The target is the chemotaxis protein CheW from Spirochaetota.

Target sequence: MDALNKYLFFSVSNDLYCIPIMIVREIIRYEKITPMRDADNYLKGVINLRGKIIPIIDMRLKFGIEAKEYDDRTVFIIVDINGDKEVYNVGIAVDSVSDVIDVNSNQIEKTPEVGFKLKTEYLKGIAKIKNQIAMIIDMNKIVKTEDIIELTN

Starting nanobody, numbered sequentially along its chain: QVQLVESGGGVVQTGDSLMLSCTVSGHSFSEYSFGWFRQTPRKQREFVAAIYPIKDIKIYGNSVKGRFTVSRDNAKNMVYLRMNSLKPEDTAVYFCAVDLKKNFRFERPEEYDYWGQGTQVTVSS

This is the structural model for those sequences.
């Protein structure tokens, strides 16, 4: 109930993004990824989180931004992805995580078609927070469930 | 296996401030999530605030945002709830709780593994 207007804010390449906290499962520090051959370059591989195999997506590479070596600020955000039959877990690698902030509907605007690096198909909108804007990401549009199923079997 | 003991409750006046403390036993305090909840006789348990181990991310219930602050001290194994601008509606038994699994489901009481006994806060008009 109290979580409905709350968003987790994070940074990729000095740009600010957010996702609803309702889809966030866990936030963990960077750890070594088991790489996957033949995967798209934005799909770094998998981690073993308490016995569960979680695919990791690099958000820099997904956005078409040049790769950056992970460091102690790098964070994996584990999110729920709705599939046809069940909910899957996916990790996204981001440059840093910052805050959980309330974002009311009057602070959300439609995505402009110009001035953004990310294609509008990945966005639910933009949030205006004080002197900044953050792109609201639609995680179901960034990740294809068929790619998740292939990796986590 | 983890014990939590709340303290700092009492009777105060409207507009006063009060700080609750939660002493937590056990290992790995710095890796846990903690939550504060409150309960009144007429209502179900209400989420108040939570603190997550990564970046000390803090979450607040809508009824207390802007007035309450959650924090922790890893050296002392203590979790705190500072309550400012108290109202009669804040009168309740306050509980601290721990989530060893660090689930990002702060408002769900069922996600917490261990609970304290509670401390009474009474705000007079």
């Amino acid at each position: 109930m109290d979580a409905l207007n709350k968003y987790l804010f994070f940074s990729v390449s000095n740009d600010l993004y957010c996702i609803p906290i309702m889809i966030v499962r866990e936030i963990i520090r960077y750890e070594k990824i088991t790489p996957m051959r033949d995967a798209d370059n934005y799909l770094k591989g998998v981690i073993n989180l308490r016995g569960k195999i979680i695919p990791i997506i690099d958000m820099r590479l997904k956005f078409g931004i040049e790769a950056k070596e992970y460091d102690d600020r790098t964070v994996f955000i584990i999110v729920d992805i709705n599939g046809d039959k069940e909910v899957y877990n996916v990790g996204i690698a981001v440059d840093s995580v910052s805050d959980v902030i309330d974002v009311n509907s009057n602070q959300i605007e439609k995505t402009p078609e110009v001035g953004f690096k990310l294609k509008t198909e990945y966005l639910k909108g933009i949030a205006k927070i004080k002197n900044q804007i953050a792109m609201i990401i639609d995680m179901n549009k960034i990740v294809k469930t068929e790619d998740i199923i292939e990796l986590t079997n | 296996q983890v014990q939590l003991v709340e303290s700092g409750g009492g009777v105060v006046q409207t507009g006063d401030s009060l700080m609750l403390s939660c002493t937590v036993s056990g290992h790995s305090f710095s890796e846990y999530s903690f939550g504060w909840f409150r309960q009144t006789p007429r209502k179900q348990r209400e989420f108040v605030a939570a603190i997550y181990p990564i970046k000390d991310i803090k979450i607040y219930g809508n009824s207390v945002k802007g007035r309450f602050t959650v924090s922790r001290d890893n050296a002392k194994n203590m979790v705190y709830l500072r309550m400012n601008s108290l109202k009669p509606e804040d009168t309740a038994v306050y509980f601290c709780a721990v989530d060893l699994k660090k689930n990002f489901r702060f408002e769900r009481p069922e996600e917490y593994d261990y609970w304290g006994q509670g401390t009474q806060v009474t705000v007079s008009s």

All structures and binding effects here are computed, and would need experiments to confirm them.

Weaker or stronger: the binder with F104Y and R105M in CDR3?

Prediction: Much weaker. In the starting design, F104 rests against target I21, V24, R25, I27 and V100, and hydrogen-bonds to R25 backbone to backbone. Binder R105 bonds to the backbone of target V24 and forms a salt bridge with D80, despite lying near the positive R25. The mutant cannot be placed reliably, and the blame cannot be divided between its substitutions.

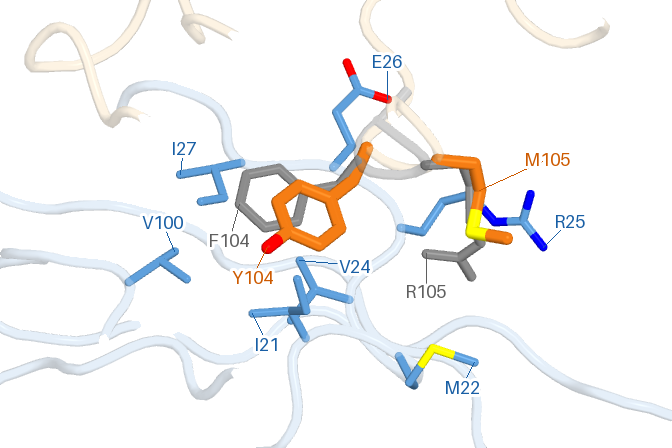
F104Y and R105M overlaid on the earlier pose near target I21, V24 and R25, with old side chains gray, new ones orange and target residues blue. Throughout, dashed lines are the polar contacts of just the one model drawn; the discussion ignores those that don't recur across predictions.

Is the I59V, F104P, R105P mutant an improvement over the current lead?

Prediction: No, it is a large step backward, with no dependable binding mode. Valine shortens CDR2 residue 59, which touches target K6 and V100. The prolines remove the aromatic ring and the positive charge, and also constrain a backbone that can no longer donate hydrogen bonds there. Any of these could contribute.

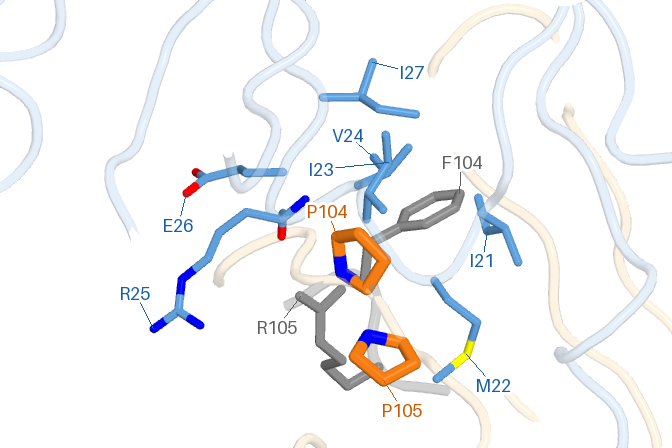
F104P and R105P beside target residues I21 through I27.

Is there any binding benefit from R105I alone?

Prediction: None, it is a severe liability. Isoleucine's side chain can supply neither the salt bridge to target D80 nor a hydrogen bond to V24, and no convincing complex emerges. This isolated change suggests that arginine's long polar reach helps anchor CDR3.

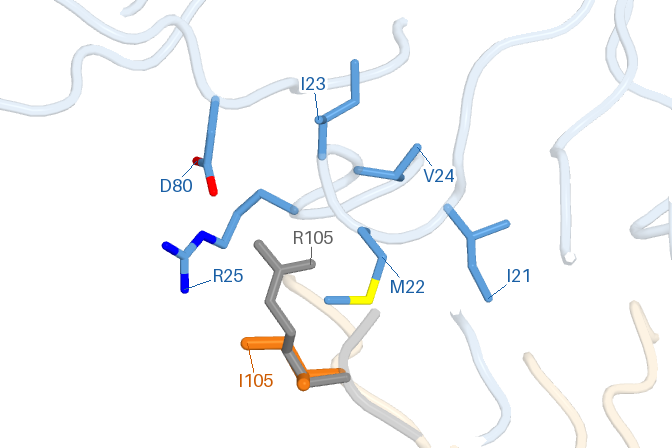
R105I overlaid on the earlier pose near target V24, R25 and D80.

After K55N in CDR2, does the binder attach better than before?

Prediction: Yes, it attaches better. Lysine only leans on target V97, whereas asparagine hydrogen-bonds to that residue's backbone. A short neutral amide seems well suited to this accessible piece of strand. The K55N mutant becomes the current lead.

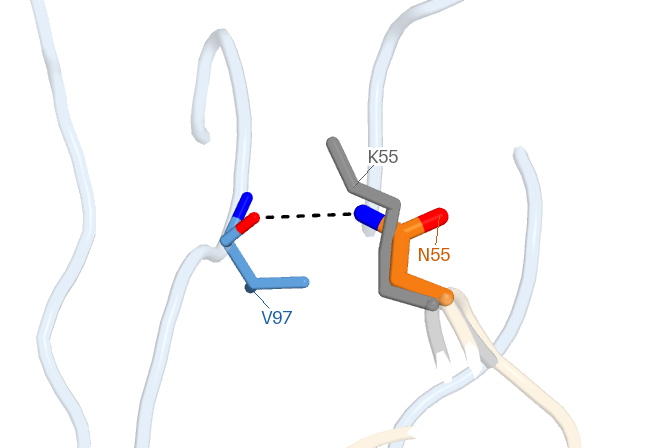
K55N beside target V97.

What outcome is expected from P53D, I54V and L100G?

Prediction: Likely comparable to the current lead. In CDR2, aspartate turns a glancing contact with target R29 into a salt bridge and a backbone hydrogen bond. V54 keeps target I27 and I28 but trades R29 for V75. CDR3 position 100 has no lasting contact either way. Binder N62 and F106 pick up target D2, while Y52 lets go of target I27. Gains and losses may cancel, and the substitutions are not kept.

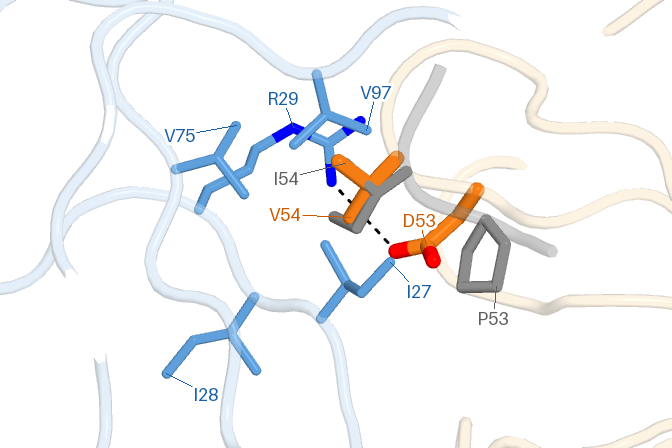
I54V and P53D near target I27, I28, R29 and V75.

Weaker or stronger: the binder with I57N and F106S?

Prediction: Much weaker, with no trustworthy placement. In the lead, CDR2's I57 lies against target V97, and CDR3's F106 against I21 in a target helix. Small polar side chains probably cover these hydrophobic spots poorly, though neither change is tested alone.

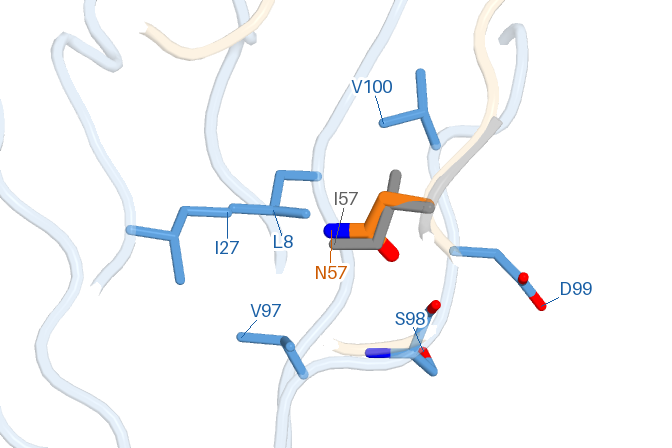
I57N overlaid on the earlier pose near target V97 and V100.

Is the I54E, F104L, R108N mutant an improvement over the current lead?

Prediction: No, it is a major setback, and its position on the target is uncertain. Glutamate puts a charge where I54 meets target I27, I28 and R29, while leucine lacks the broad ring of F104. CDR3's R108 has no regular partner, so the other two substitutions are likelier causes.

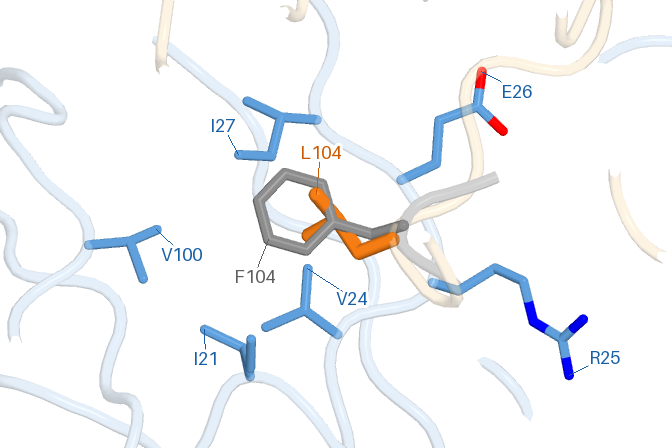
F104L overlaid on the earlier pose among target I21, V24, I27 and V100.

Is there any binding benefit from Y52M in CDR2?

Prediction: None, it does considerable harm. Tyrosine sits against target I27 and bonds to its backbone, while methionine finds no stable contact. Binder I57 also loses target V97, and F104 loses target V100. Since the P53D, I54V, L100G mutant loses Y52's contacts at no net cost, the ring may matter mainly by supporting neighboring binder residues.

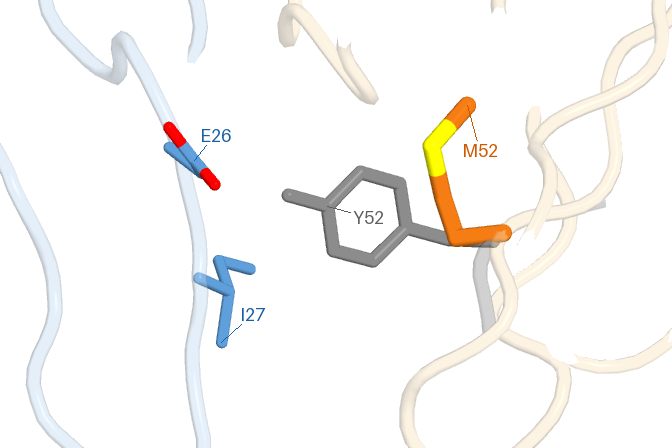
Y52M beside target E26 and I27.

After I54T, N55T and R105L, does the binder attach better?

Prediction: No, far less well, and no clear binding mode appears. The threonines make position 54 less hydrophobic and remove the amide at 55, beside target V97. Leucine cannot pair with target D80, which might be enough to explain the result, judging by R105I.

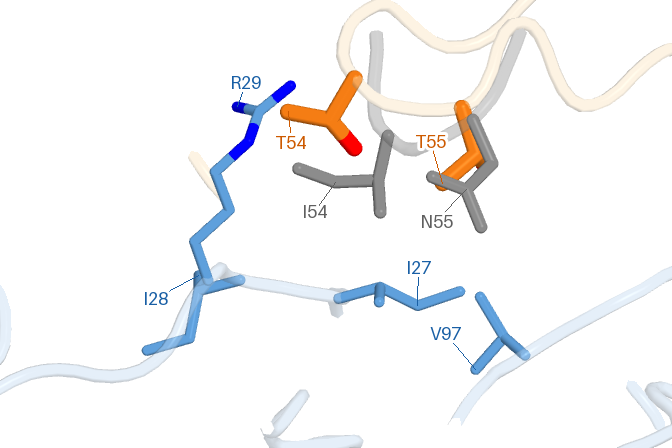
I54T and N55T overlaid on the earlier pose near target I27, R29 and V97.

What outcome is expected from I54Y, N55K and F104R?

Prediction: Likely greatly impaired, with no reliable complex. Arginine brings positive charge to F104's largely hydrophobic site beside target R25, lysine reverses the earlier gain at 55, and tyrosine may crowd target I27 through R29. Their separate effects are unknown.

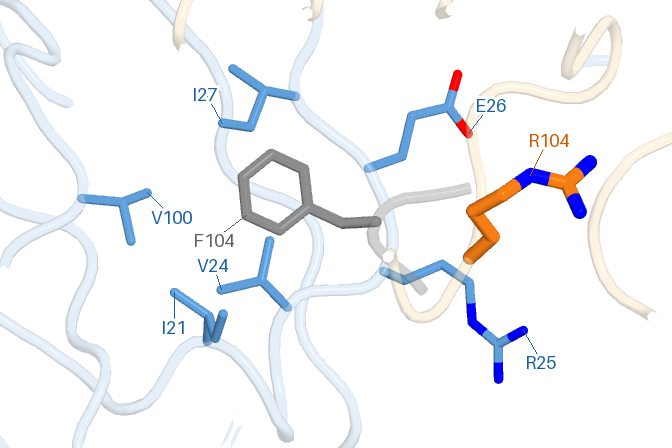
F104R overlaid on the earlier pose near target I21, V24, R25 and I27.

Weaker or stronger: the binder with I54V and N55K?

Prediction: Much weaker, and it cannot be positioned with confidence. It trims the side chain against target I27 and gives up the asparagine that bonds to V97. Yet V54 and K55 each appear in earlier designs that do dock, so the contacts do not explain the size of the drop.

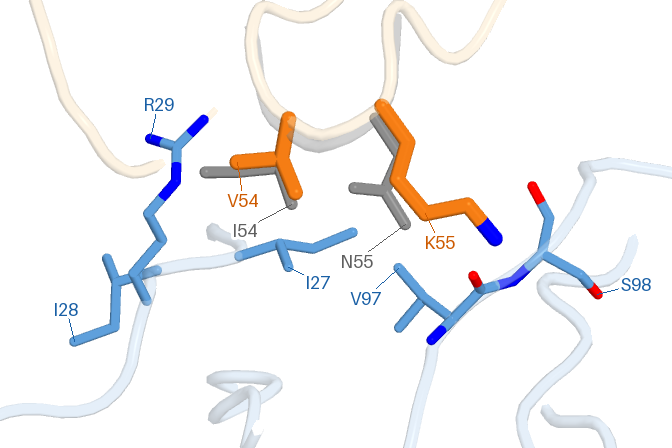
I54V and N55K overlaid on the earlier pose near target I27, I28 and V97.

Is the F104Y, F106W mutant an improvement over the current lead?

Prediction: No, it falls far behind. Both phenylalanines touch target I21, and both replacements add bulk and a polar group. Being aromatic is apparently not enough, although without a credible pose, crowding is only a guess.

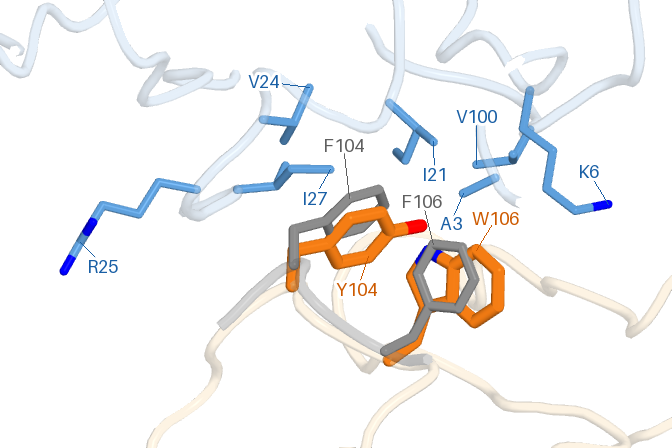
F104Y and F106W near target A3, I21, V24 and I27.

Is there any binding benefit from F106Y alone?

Prediction: None, it is a liability. Either ring lies against target I21, so the contacts offer no explanation. The added hydroxyl may be costly to remove from water without a hydrogen-bond partner.

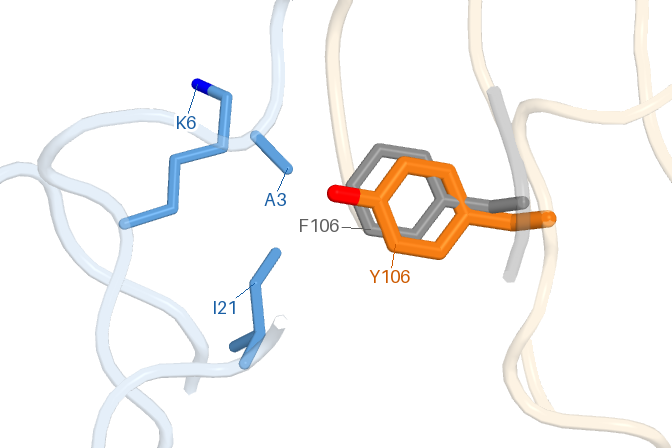
F106Y beside target A3, K6 and I21.

After K101N and E107Q in CDR3, does the binder attach better?

Prediction: Yes, it attaches better. Position 101 only grazes target E26 and R50, before and after. Q107 loses glutamate's packing and hydrogen bond to target A3, and I54 loses target I28, while the backbone of framework N62 gains a bond to target D2. Removing like charges near target R50 and D2 may help, but the contacts give no clear cause. Both substitutions join the current lead.

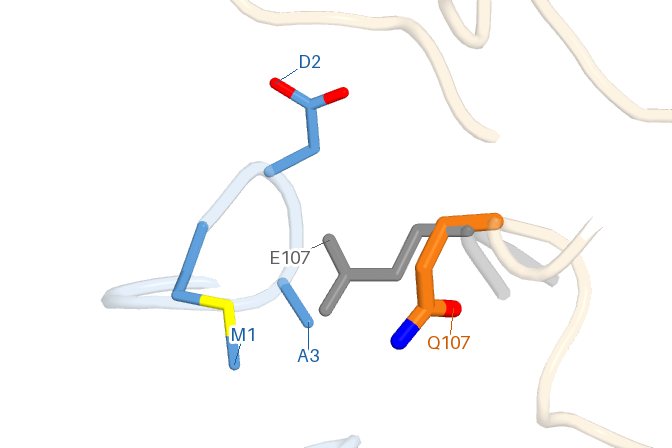
E107Q beside target M1, D2 and A3.

What outcome is expected from P53D, K102G and N103S?

Prediction: Likely improved. The new residues make only light contact: D53 with target R29, and CDR3's G102 and S103 around target R25 and E26. Lysine's packing against E26 disappears. Elsewhere, binder N55 adds a bond to the backbone of target S98, N101 settles against target R50, and F104 reaches target E26. Binder Y52 and Y60 lose target I27 and K6, respectively. Smaller residues may let CDR3 reseat, but no single substitution can be credited. All three are carried forward.

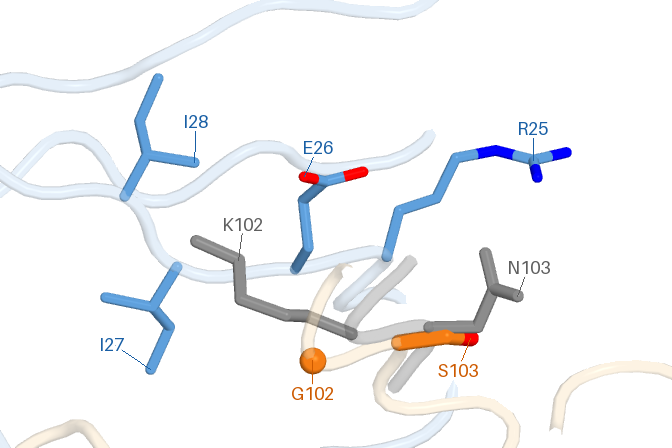
K102G and N103S beside target R25 through I28.

Weaker or stronger: the binder with N55Y?

Prediction: Neither. Tyrosine gives up the hydrogen bonds to the backbone of target V97 and S98, but bonds to that of R73 and rests on V97. Binder I54 also gains target V75. The exchange appears even, and the lead keeps N55.

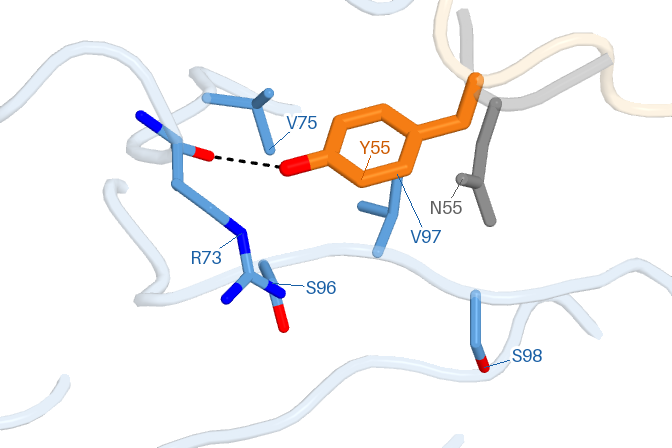
N55Y near target R73, V75, V97 and S98.

Is the N55F mutant an improvement over the current lead?

Prediction: No, it is a step backward. Phenylalanine touches target I27, I28, R29, V75 and V97, and binder Y60 and F106 regain target K6 and I21. Unlike asparagine or tyrosine, however, it makes no hydrogen bond to the target backbone, which seems to matter more here than extra packing.

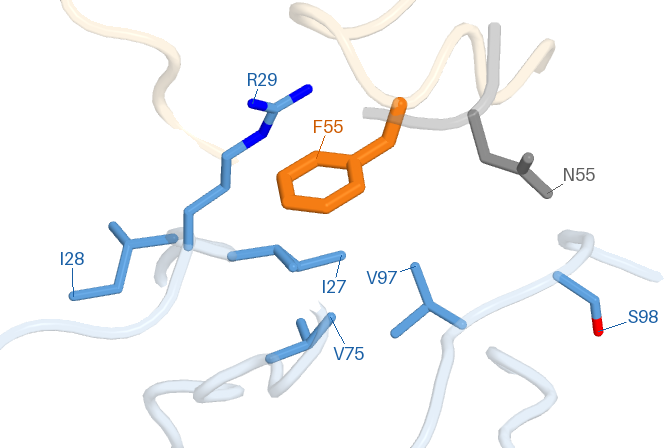
N55F among target I27, I28, R29, V75 and V97.

Is there any binding benefit from R105N and F106W?

Prediction: None, the pair is a serious liability. N105 bonds to target R25 but loses arginine's links to V24 and D80. W106 keeps target D2 and A3 and adds I21. Binder Y60 regains target K6, while N55 loses target S98 and N62 loses target D2. Given R105I, the missing arginine is the likelier cause, though tryptophan may contribute.

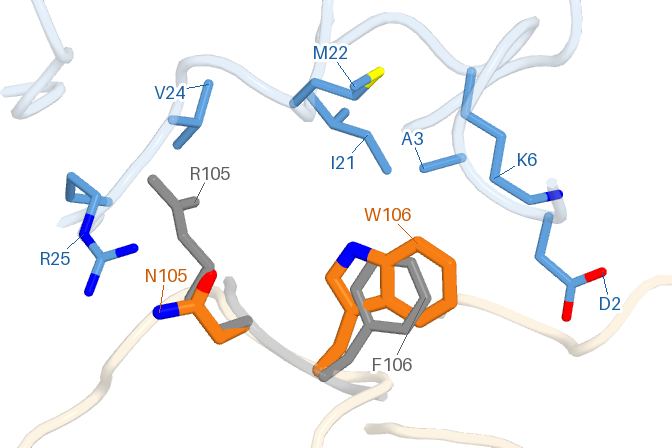
F106W and R105N near target D2, A3, I21, V24 and R25.

The best design carries P53D, K55N, K101N, K102G, N103S and E107Q. It has a confidently modelled interface and is predicted to bind far better than the start.

Final sequence: QVQLVESGGGVVQTGDSLMLSCTVSGHSFSEYSFGWFRQTPRKQREFVAAIYDINDIKIYGNSVKGRFTVSRDNAKNMVYLRMNSLKPEDTAVYFCAVDLNGSFRFQRPEEYDYWGQGTQVTVSS

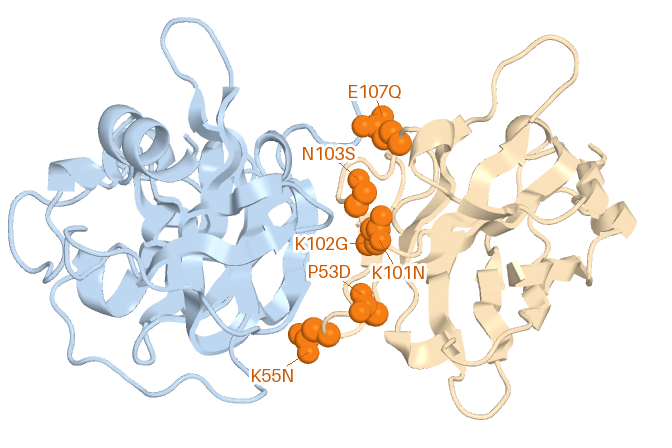
The final complex, with the target pale blue, the binder pale orange and side chains that differ from the start as orange spheres.

The predictions favor a CDR3 anchored by phenylalanine at 104, against target I21, V24 and I27, and arginine at 105, reaching target D80 and the V24 backbone. Every mutant replacing either fares much worse, although F104 is never changed alone. Phenylalanine is also preferred at 106. Around these, the predictions favor small residues at 102 and 103, together with D53, and neutral amides at 101 and 107, each supported only as a group.

In CDR2, they favor tyrosine at 52 and a side chain at 55 that hydrogen-bonds to the target backbone, such as asparagine or tyrosine. Isoleucines at 54, 57 and 59 cover target I27 and V100, while framework K65 pairs with target D102. The changes to avoid are putting polar groups on the hydrophobic contacts, enlarging the CDR3 rings, and trading a hydrogen bond or salt bridge for packing alone.